Target, a MoaD/ThiS family protein from a Candidatus Bathyarchaeota archaeon: MDKYCKHFIVVKFMAILRRTALRPIILFDINEIKLKDLIKIIVLMSNQEFNKRFVFNNLLSSDILVFINGVEIGVLNGLDTILKQGDEVIFLPVVHGGGRSYLIPL

Starting binder, a nanobody (VHH): QVQLQESGGGLVQAGGSLRLSCAASGSINSDDVHGWYRQAPGKQRELVAVILSNILIRADSVKGRFTISRDNAKNTVYLQMDSLRPEDTAVYYCNALDFERGVEKYWGQGTQVTVSS

The predicted pose of the binder on its target:
């Protein structure tokens, strides 16, 4: 019997995203996937209210920070970062503070 | 406009198999995200399976019994359903996400699957 937590990519939605998410935590049984492809799957699975906040112009909204195992994706490969079994992904919406709001750490 | 049409539903005895097809037309990219949902009478629509490229996701209730696949040349997504149970009785819907038109999802009209004991 396999240990499911070690074999999943774990996605967590924070703040206002939790209110409209189908589930606040989703376990994906996927060996390996690019973050941007996982986002496409999330959009397919999610309702319209969630998606209006989650994506903008066919991309993840610029006011959402993404952490993979506690590391913000701007330090990694951004949306091209590869996720593997056991990884934790956190989507954290932030408040816009001006022209560079998504570059400001929380 | 993208149109999706399901086919392959019907009546089958428990333990049997069916293969559903979802043919896409219009401007949708064959590499887009596709999914299968089902809705039993009096219940909410629930996710059954998702396919994106070679990535497959299946609901726990159908793991080991259902397989989702895609034929890019025919622009068609399939749901192979094996070891069917009466609990699988539902209207099955396919959907797709067309990123060229934003994040709008497109739904088929559904195909009935009825599993008798």
């Amino acid at each position: 019997m396999d240990k499911y937590c070690k074999h999943f990519i774990v996605v967590k939605f924070m703040a206002i995203l939790r209110r409209t998410a189908l589930r606040p935590i989703i376990l994906f049984d996927i060996n390996e996937i690019k973050l941007k492809d996982l986002i496409k799957i999330i959009v397919l699975m999610s309702n319209q209210e969630f998606n209006k906040r989650f994506v903008f112009n066919n991309l993840l909204s610029s006011d959402i920070l993404v952490f993979i195992n506690g590391v913000e994706i701007g330090v990694l490969n951004g949306l091209d970062t590869i996720l593997k079994q056991g990884d934790e992904v956190i989507f954290l919406p932030v408040v816009h503070g001006g022209g560079r709001s998504y570059l400001i750490p929380l | 406009q993208v149109q999706l049409q399901e086919s392959g539903g019907g009546l089958v005895q428990a333990g049997g198999s069916l293969r559903l097809s979802c043919a896409a037309s219009g401007s949708i990219n064959s590499d887009d995200v596709h999914g299968w949902y089902r809705q039993a009478p009096g219940k909410q629509r629930e996710l059954v399976a998702v396919i994106l490229s070679n990535i497959l996701i299946r609901a726990d209730s159908v793991k080991g019994r259902f397989t989702i696949s895609r034929d890019n040349a025919k622009n068609t997504v399939y749901l192979q359903m094996d070891s069917l149970r009466p609990e699988d009785t539902a209207v099955y819907y396919c959907n797709a996400l067309d990123f060229e038109r934003g994040v709008e999802k497109y739904w088929g009209q559904g195909t009935q699957v009825t599993v008798s004991s």

The site centres on a target helix carrying D37, K40, I41, V43, L44 and M45. The binder's CDR2 reaches target F28, I30 and I33 on one side, and CDR3 reaches target V55 and N58 on the other. Numbering is sequential along each chain, not by an antibody scheme. All structures and binding effects here are computed, not measured.

## Trial 1: positions 52 and 56

Q: Would the L52->Q, L56->I variant outcompete the running best, for now the starting binder?

A: No, it is predicted to lose. In CDR2, Q52 lies against target D37 and I41 as leucine does, while I56 gives up a faint touch on target D29. A polar amide may suit I41 less well, but the substitutions cannot be judged separately.

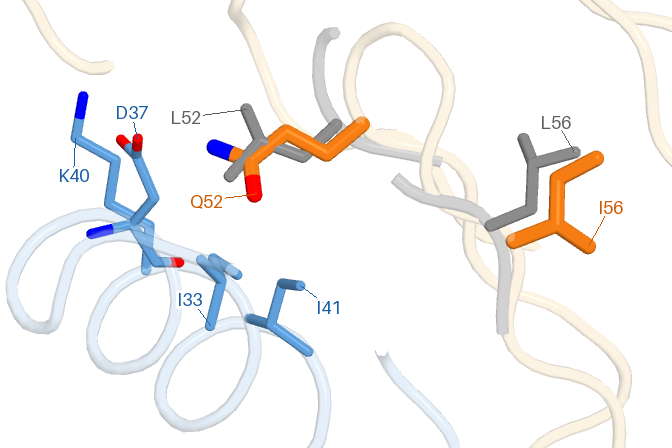
L52->Q and L56->I with target D37 and I41; in close-ups, old side chains are gray, new ones orange and target residues blue. Here and below, any dashes link polar atoms that lie close in one sampled model; the text counts only contacts that most of the models share.

## Trial 2: position 97

Q: Does L97->E improve complementarity at the interface?

A: No, predicted binding worsens sharply. L97 in CDR3 rests on target V43 and L44, and with glutamate no reliable bound arrangement emerges. Burying a carboxylate against these hydrocarbon side chains probably costs too much.

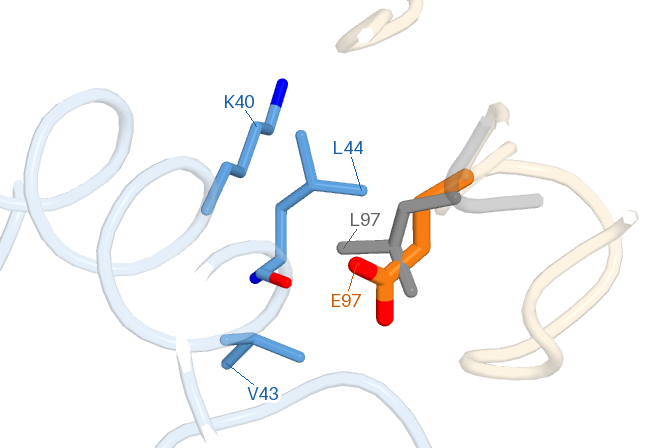
L97->E with target K40, V43 and L44.

## Trial 3: positions 33 and 55

Q: Can the V33->D, I55->L variant out-bind the running best?

A: No, it is predicted to fall far short. V33 in CDR1 covers target K40, I41 and L44, and I55 in CDR2 meets target I30 and I33. The variant's placement is too uncertain to read contacts from. A charge on the oily helix face is a likely cause, though I55->L may contribute.

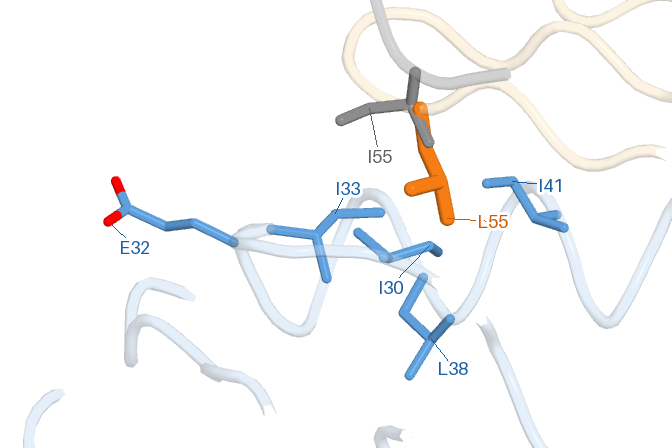
I55->L, overlaid on the earlier design's pose, with target I30 and I33.

## Trial 4: position 57

Q: Where does the I57->A variant land relative to the running best?

A: Below it in predicted binding. I57 in CDR2 nestles among target F28, I30 and I41, whereas alanine reaches only I30. A methyl group seems too small to fill this hydrophobic patch.

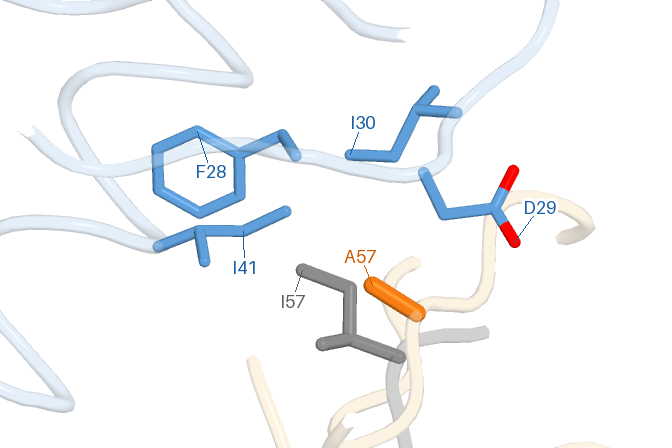
I57->A with target F28, I30 and I41.

## Trial 5: position 57

Q: Tell me plainly: does I57->D help or harm binding?

A: It harms predicted binding. Isoleucine's contacts with target F28, I30 and I41 give way to glancing ones with L27, F28 and D29. A short, charged side chain probably prefers water to this patch.

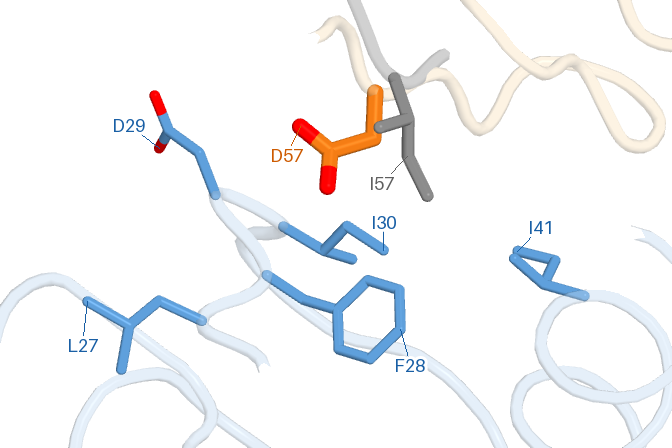
I57->D with target L27, F28, D29, I30 and I41.

## Trial 6: position 57

Q: Would the I57->L variant outcompete the running best?

A: Plausibly not; they look evenly matched in the prediction. Leucine keeps target F28 but lets go of I30 and I41. Alongside alanine and aspartate, this suggests that hydrophobic bulk against F28 matters more than exact shape. I57 stays.

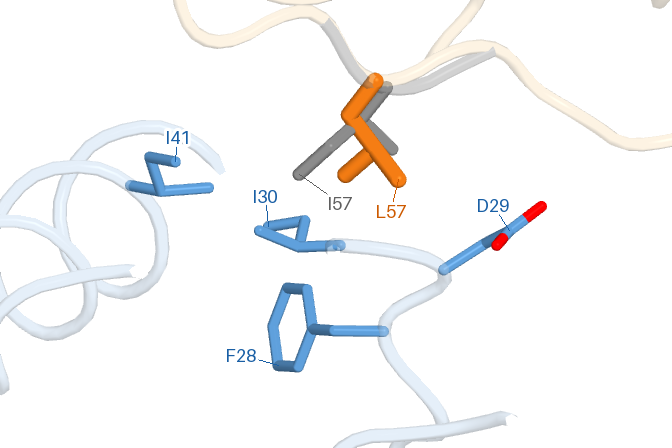
I57->L with target F28, I30 and I41.

## Trial 7: position 33

Q: Does V33->P improve complementarity with the target?

A: Yes, predicted binding improves. Proline keeps valine's contacts with target K40 and L44, though not I41. Binder D31 gains a backbone hydrogen bond to K40, while binder L97 slips off L44. The nonpolar ring may stiffen CDR1 in a shape that favors the new bond. P33 joins the running best.

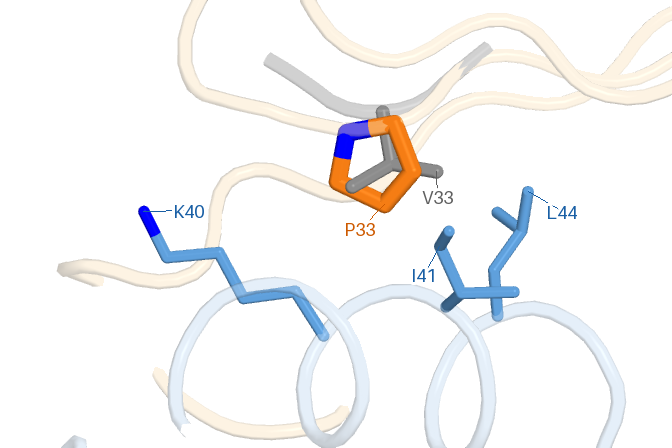
V33->P with target K40, I41 and L44.

## Trial 8: position 95

Q: Can the N95->Y variant out-bind the running best?

A: No, it falls well short in the prediction. At the base of CDR3, both side chains touch target L44. With tyrosine, however, binder V50 loses target I41, and binder E100 loses its backbone hydrogen bond to target N58. The large ring may wedge the surfaces apart.

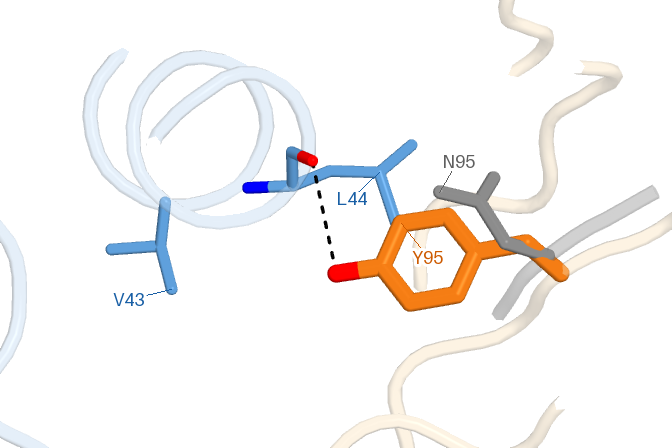
N95->Y with target V43 and L44.

## Trial 9: positions 57 and 105

Q: Where does the I57->R, K105->Y variant land relative to the running best?

A: Far below it in predicted binding. R57 keeps target F28 and trades I30 and I41 for M45, but brings its positive charge near target R23. In CDR3, K105 leans on target L44 and hydrogen-bonds to the backbone of L44 and S46; tyrosine bonds instead to the V43 backbone and N51.

Binder L52 and L97 gain contacts, while binder N95, E100 and V103 lose their holds on target L44, N58 and V43, respectively. Charge repulsion and a shifted CDR3 could both contribute.

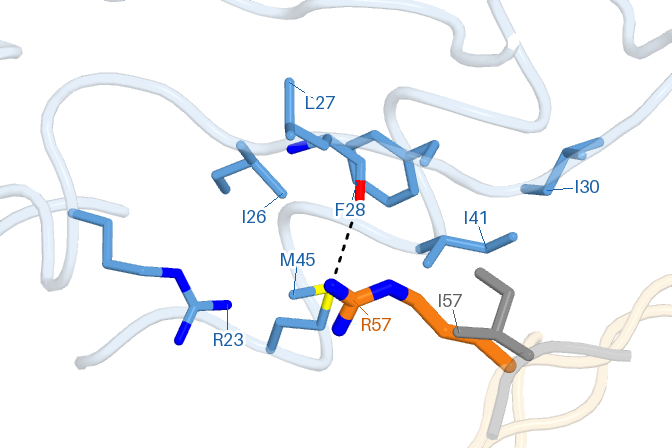
I57->R with target R23, F28, I30, I41 and M45.

## Trial 10: position 33

Q: Plainly, does P33->E help or harm binding?

A: It harms predicted binding badly. Proline sits on target K40 and L44, but the glutamate variant has no dependable placement. Although K40 offers an opposite charge, this position seems to need a compact nonpolar residue, which also fits the aspartate result in trial 3.

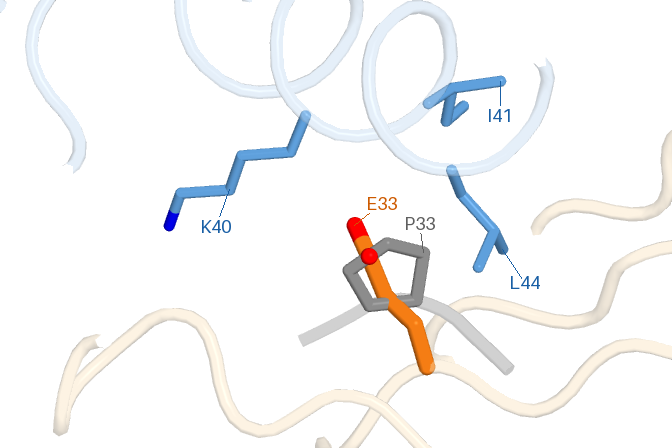
P33->E with target K40, I41 and L44.

## Trial 11: positions 32 and 100

Q: Would the D32->E, E100->N variant outcompete the running best?

A: Plausibly not; the prediction has them about level. D32 in CDR1 only grazes target K40, and glutamate makes no lasting contact. In CDR3, the backbone hydrogen bond from E100 to target N58 fades to a light touch with asparagine. These edge contacts seem dispensable in this design. Neither substitution is kept.

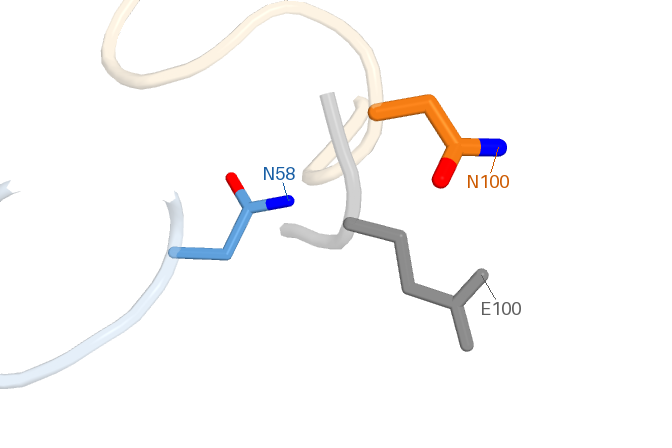
E100->N with target N58.

## Trial 12: position 52

Q: Does L52->E improve the fit to the target?

A: No, predicted binding worsens. Glutamate still lies on target D37 and I41, but its negative charge probably repels D37. The neutral glutamine in trial 1 was also part of a losing variant, so reduced hydrophobic cover of I41 may matter too.

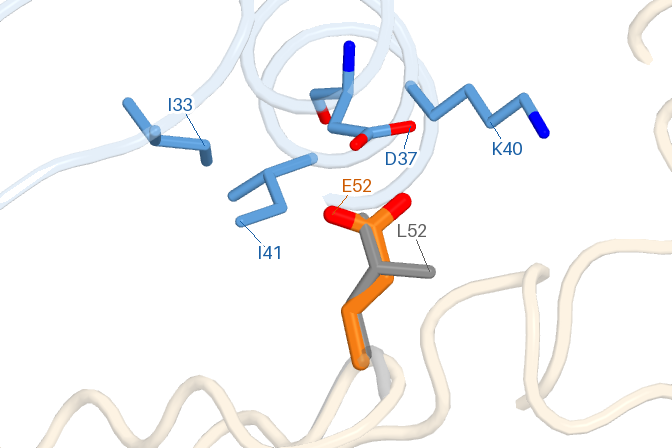
L52->E with target D37, K40 and I41.

## Trial 13: positions 35 and 55

Q: Can the G35->V, I55->F variant out-bind the running best?

A: No, it is expected to fall far short. G35 in CDR1 just brushes target L44, and I55 meets target I30 and I33. With both enlarged, no convincing complex is modelled. Crowding is plausible at either position, and the trial cannot say which.

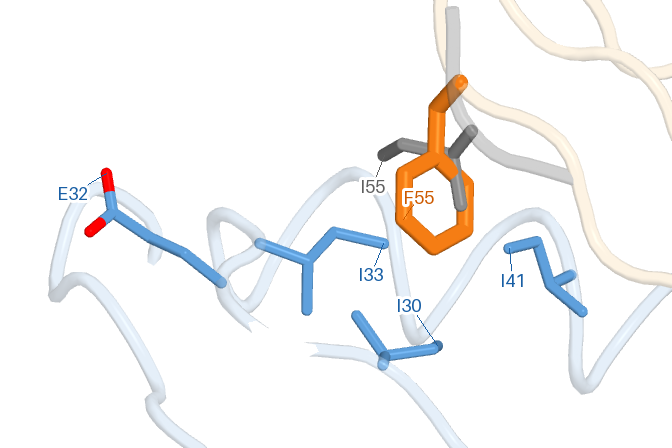
I55->F with target I30, E32, I33 and I41.

## Trial 14: positions 55 and 101

Q: Where does the I55->T, R101->G variant land relative to the running best?

A: Above it in predicted binding. Threonine, branched like isoleucine but smaller, keeps target I30 and I33. Glycine gives up arginine's slight contact with target N58. Elsewhere in CDR3, L97 gains target K40, and V103 moves from target V43 to N58. Glycine may let the loop resettle, but the credit belongs to the pair, and both are carried forward.

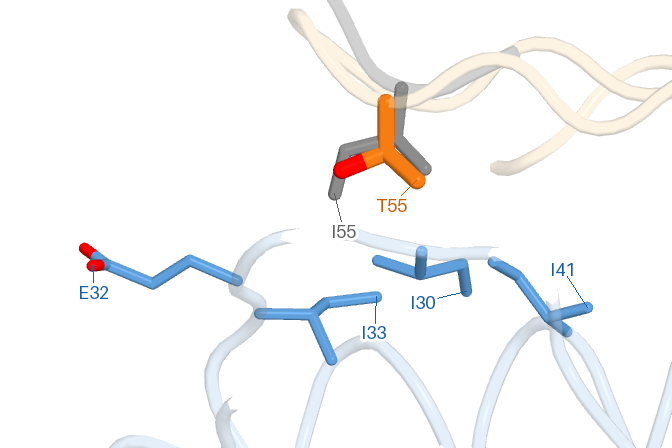
I55->T with target I30, E32 and I33.

## Trial 15: positions 50 and 99

Q: Tell me plainly whether V50->P with F99->Y helps or harms binding.

A: The pair severely harms predicted binding. V50 in CDR2 covers target I41 and L44, and F99 in CDR3 spans target K40, V55 and N58. The variant yields no trustworthy binding geometry. Proline may distort the binder's strand, or tyrosine's hydroxyl may fit poorly; neither is tested alone.

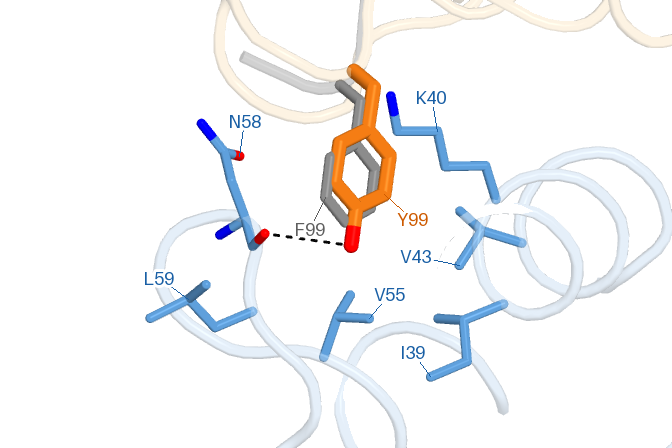
F99->Y with target K40, V55 and N58.

## Trial 16: position 99

Q: Would the F99->T variant outcompete the running best?

A: Yes, the prediction suggests it would. Threonine keeps target K40 and releases V55 and N58, while binder D32 forms a salt bridge with K40. Removing the ring may give the lysine room to pair with that aspartate. T99 is kept.

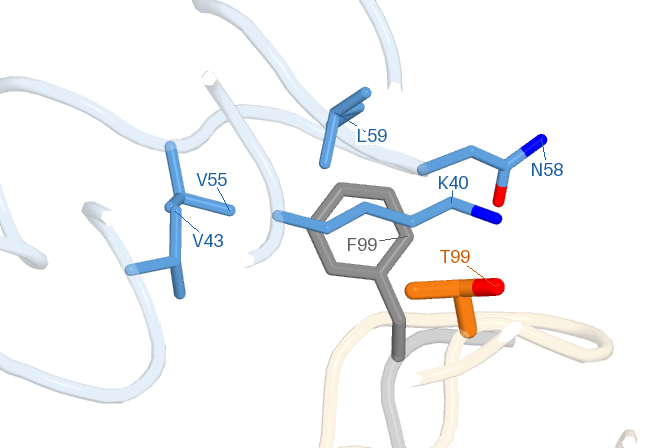
F99->T with target K40, V55 and N58.

## The resulting design

The best design overall carries V33->P, I55->T, F99->T and R101->G. It is predicted to bind far better than the starting nanobody, with a well-defined modelled interface.

Final sequence: QVQLQESGGGLVQAGGSLRLSCAASGSINSDDPHGWYRQAPGKQRELVAVILSNTLIRADSVKGRFTISRDNAKNTVYLQMDSLRPEDTAVYYCNALDTEGGVEKYWGQGTQVTVSS

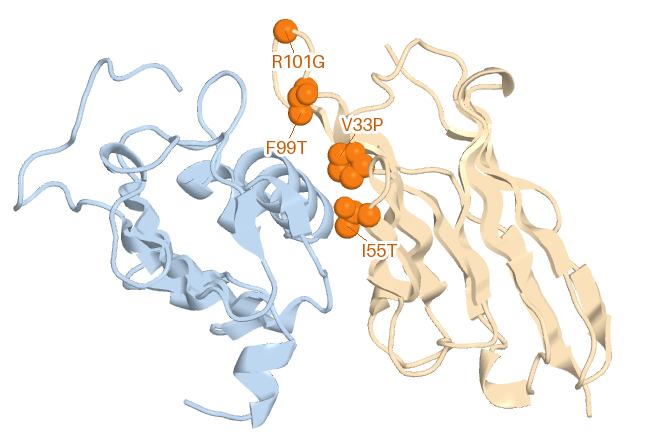
The whole final complex, with the target pale blue, the binder pale orange and side chains that differ from the start as orange spheres.

## What this target wants

The predictions favor nonpolar cover for target I41, V43 and L44, supplied by binder P33, V50, L52 and L97. Position 33 does best with proline among the residues tried, and position 57 wants isoleucine or leucine against target F28. Small side chains appear to suit positions 35 and 95 beside target L44. Threonine at 55 and glycine at 101 are favored as a pair.

Polar contacts ring this core. Target K40 takes a backbone hydrogen bond from binder D31 and a salt bridge from D32, with threonine preferred to phenylalanine nearby at 99. Binder K105 and Y37 hydrogen-bond to the target backbone around L44, binder K63 pairs with target D29, and binder L47 covers target M45. None of these last four binder residues is varied alone.

The predictions argue against acidic side chains at binder positions 33, 52, 57 and 97, alanine at 57 and a bulky ring at 95. Arginine at 57, tyrosine at 99 or 105, proline at 50, valine at 35 and leucine or phenylalanine at 55 also deserve caution, though each appears only in a losing pair.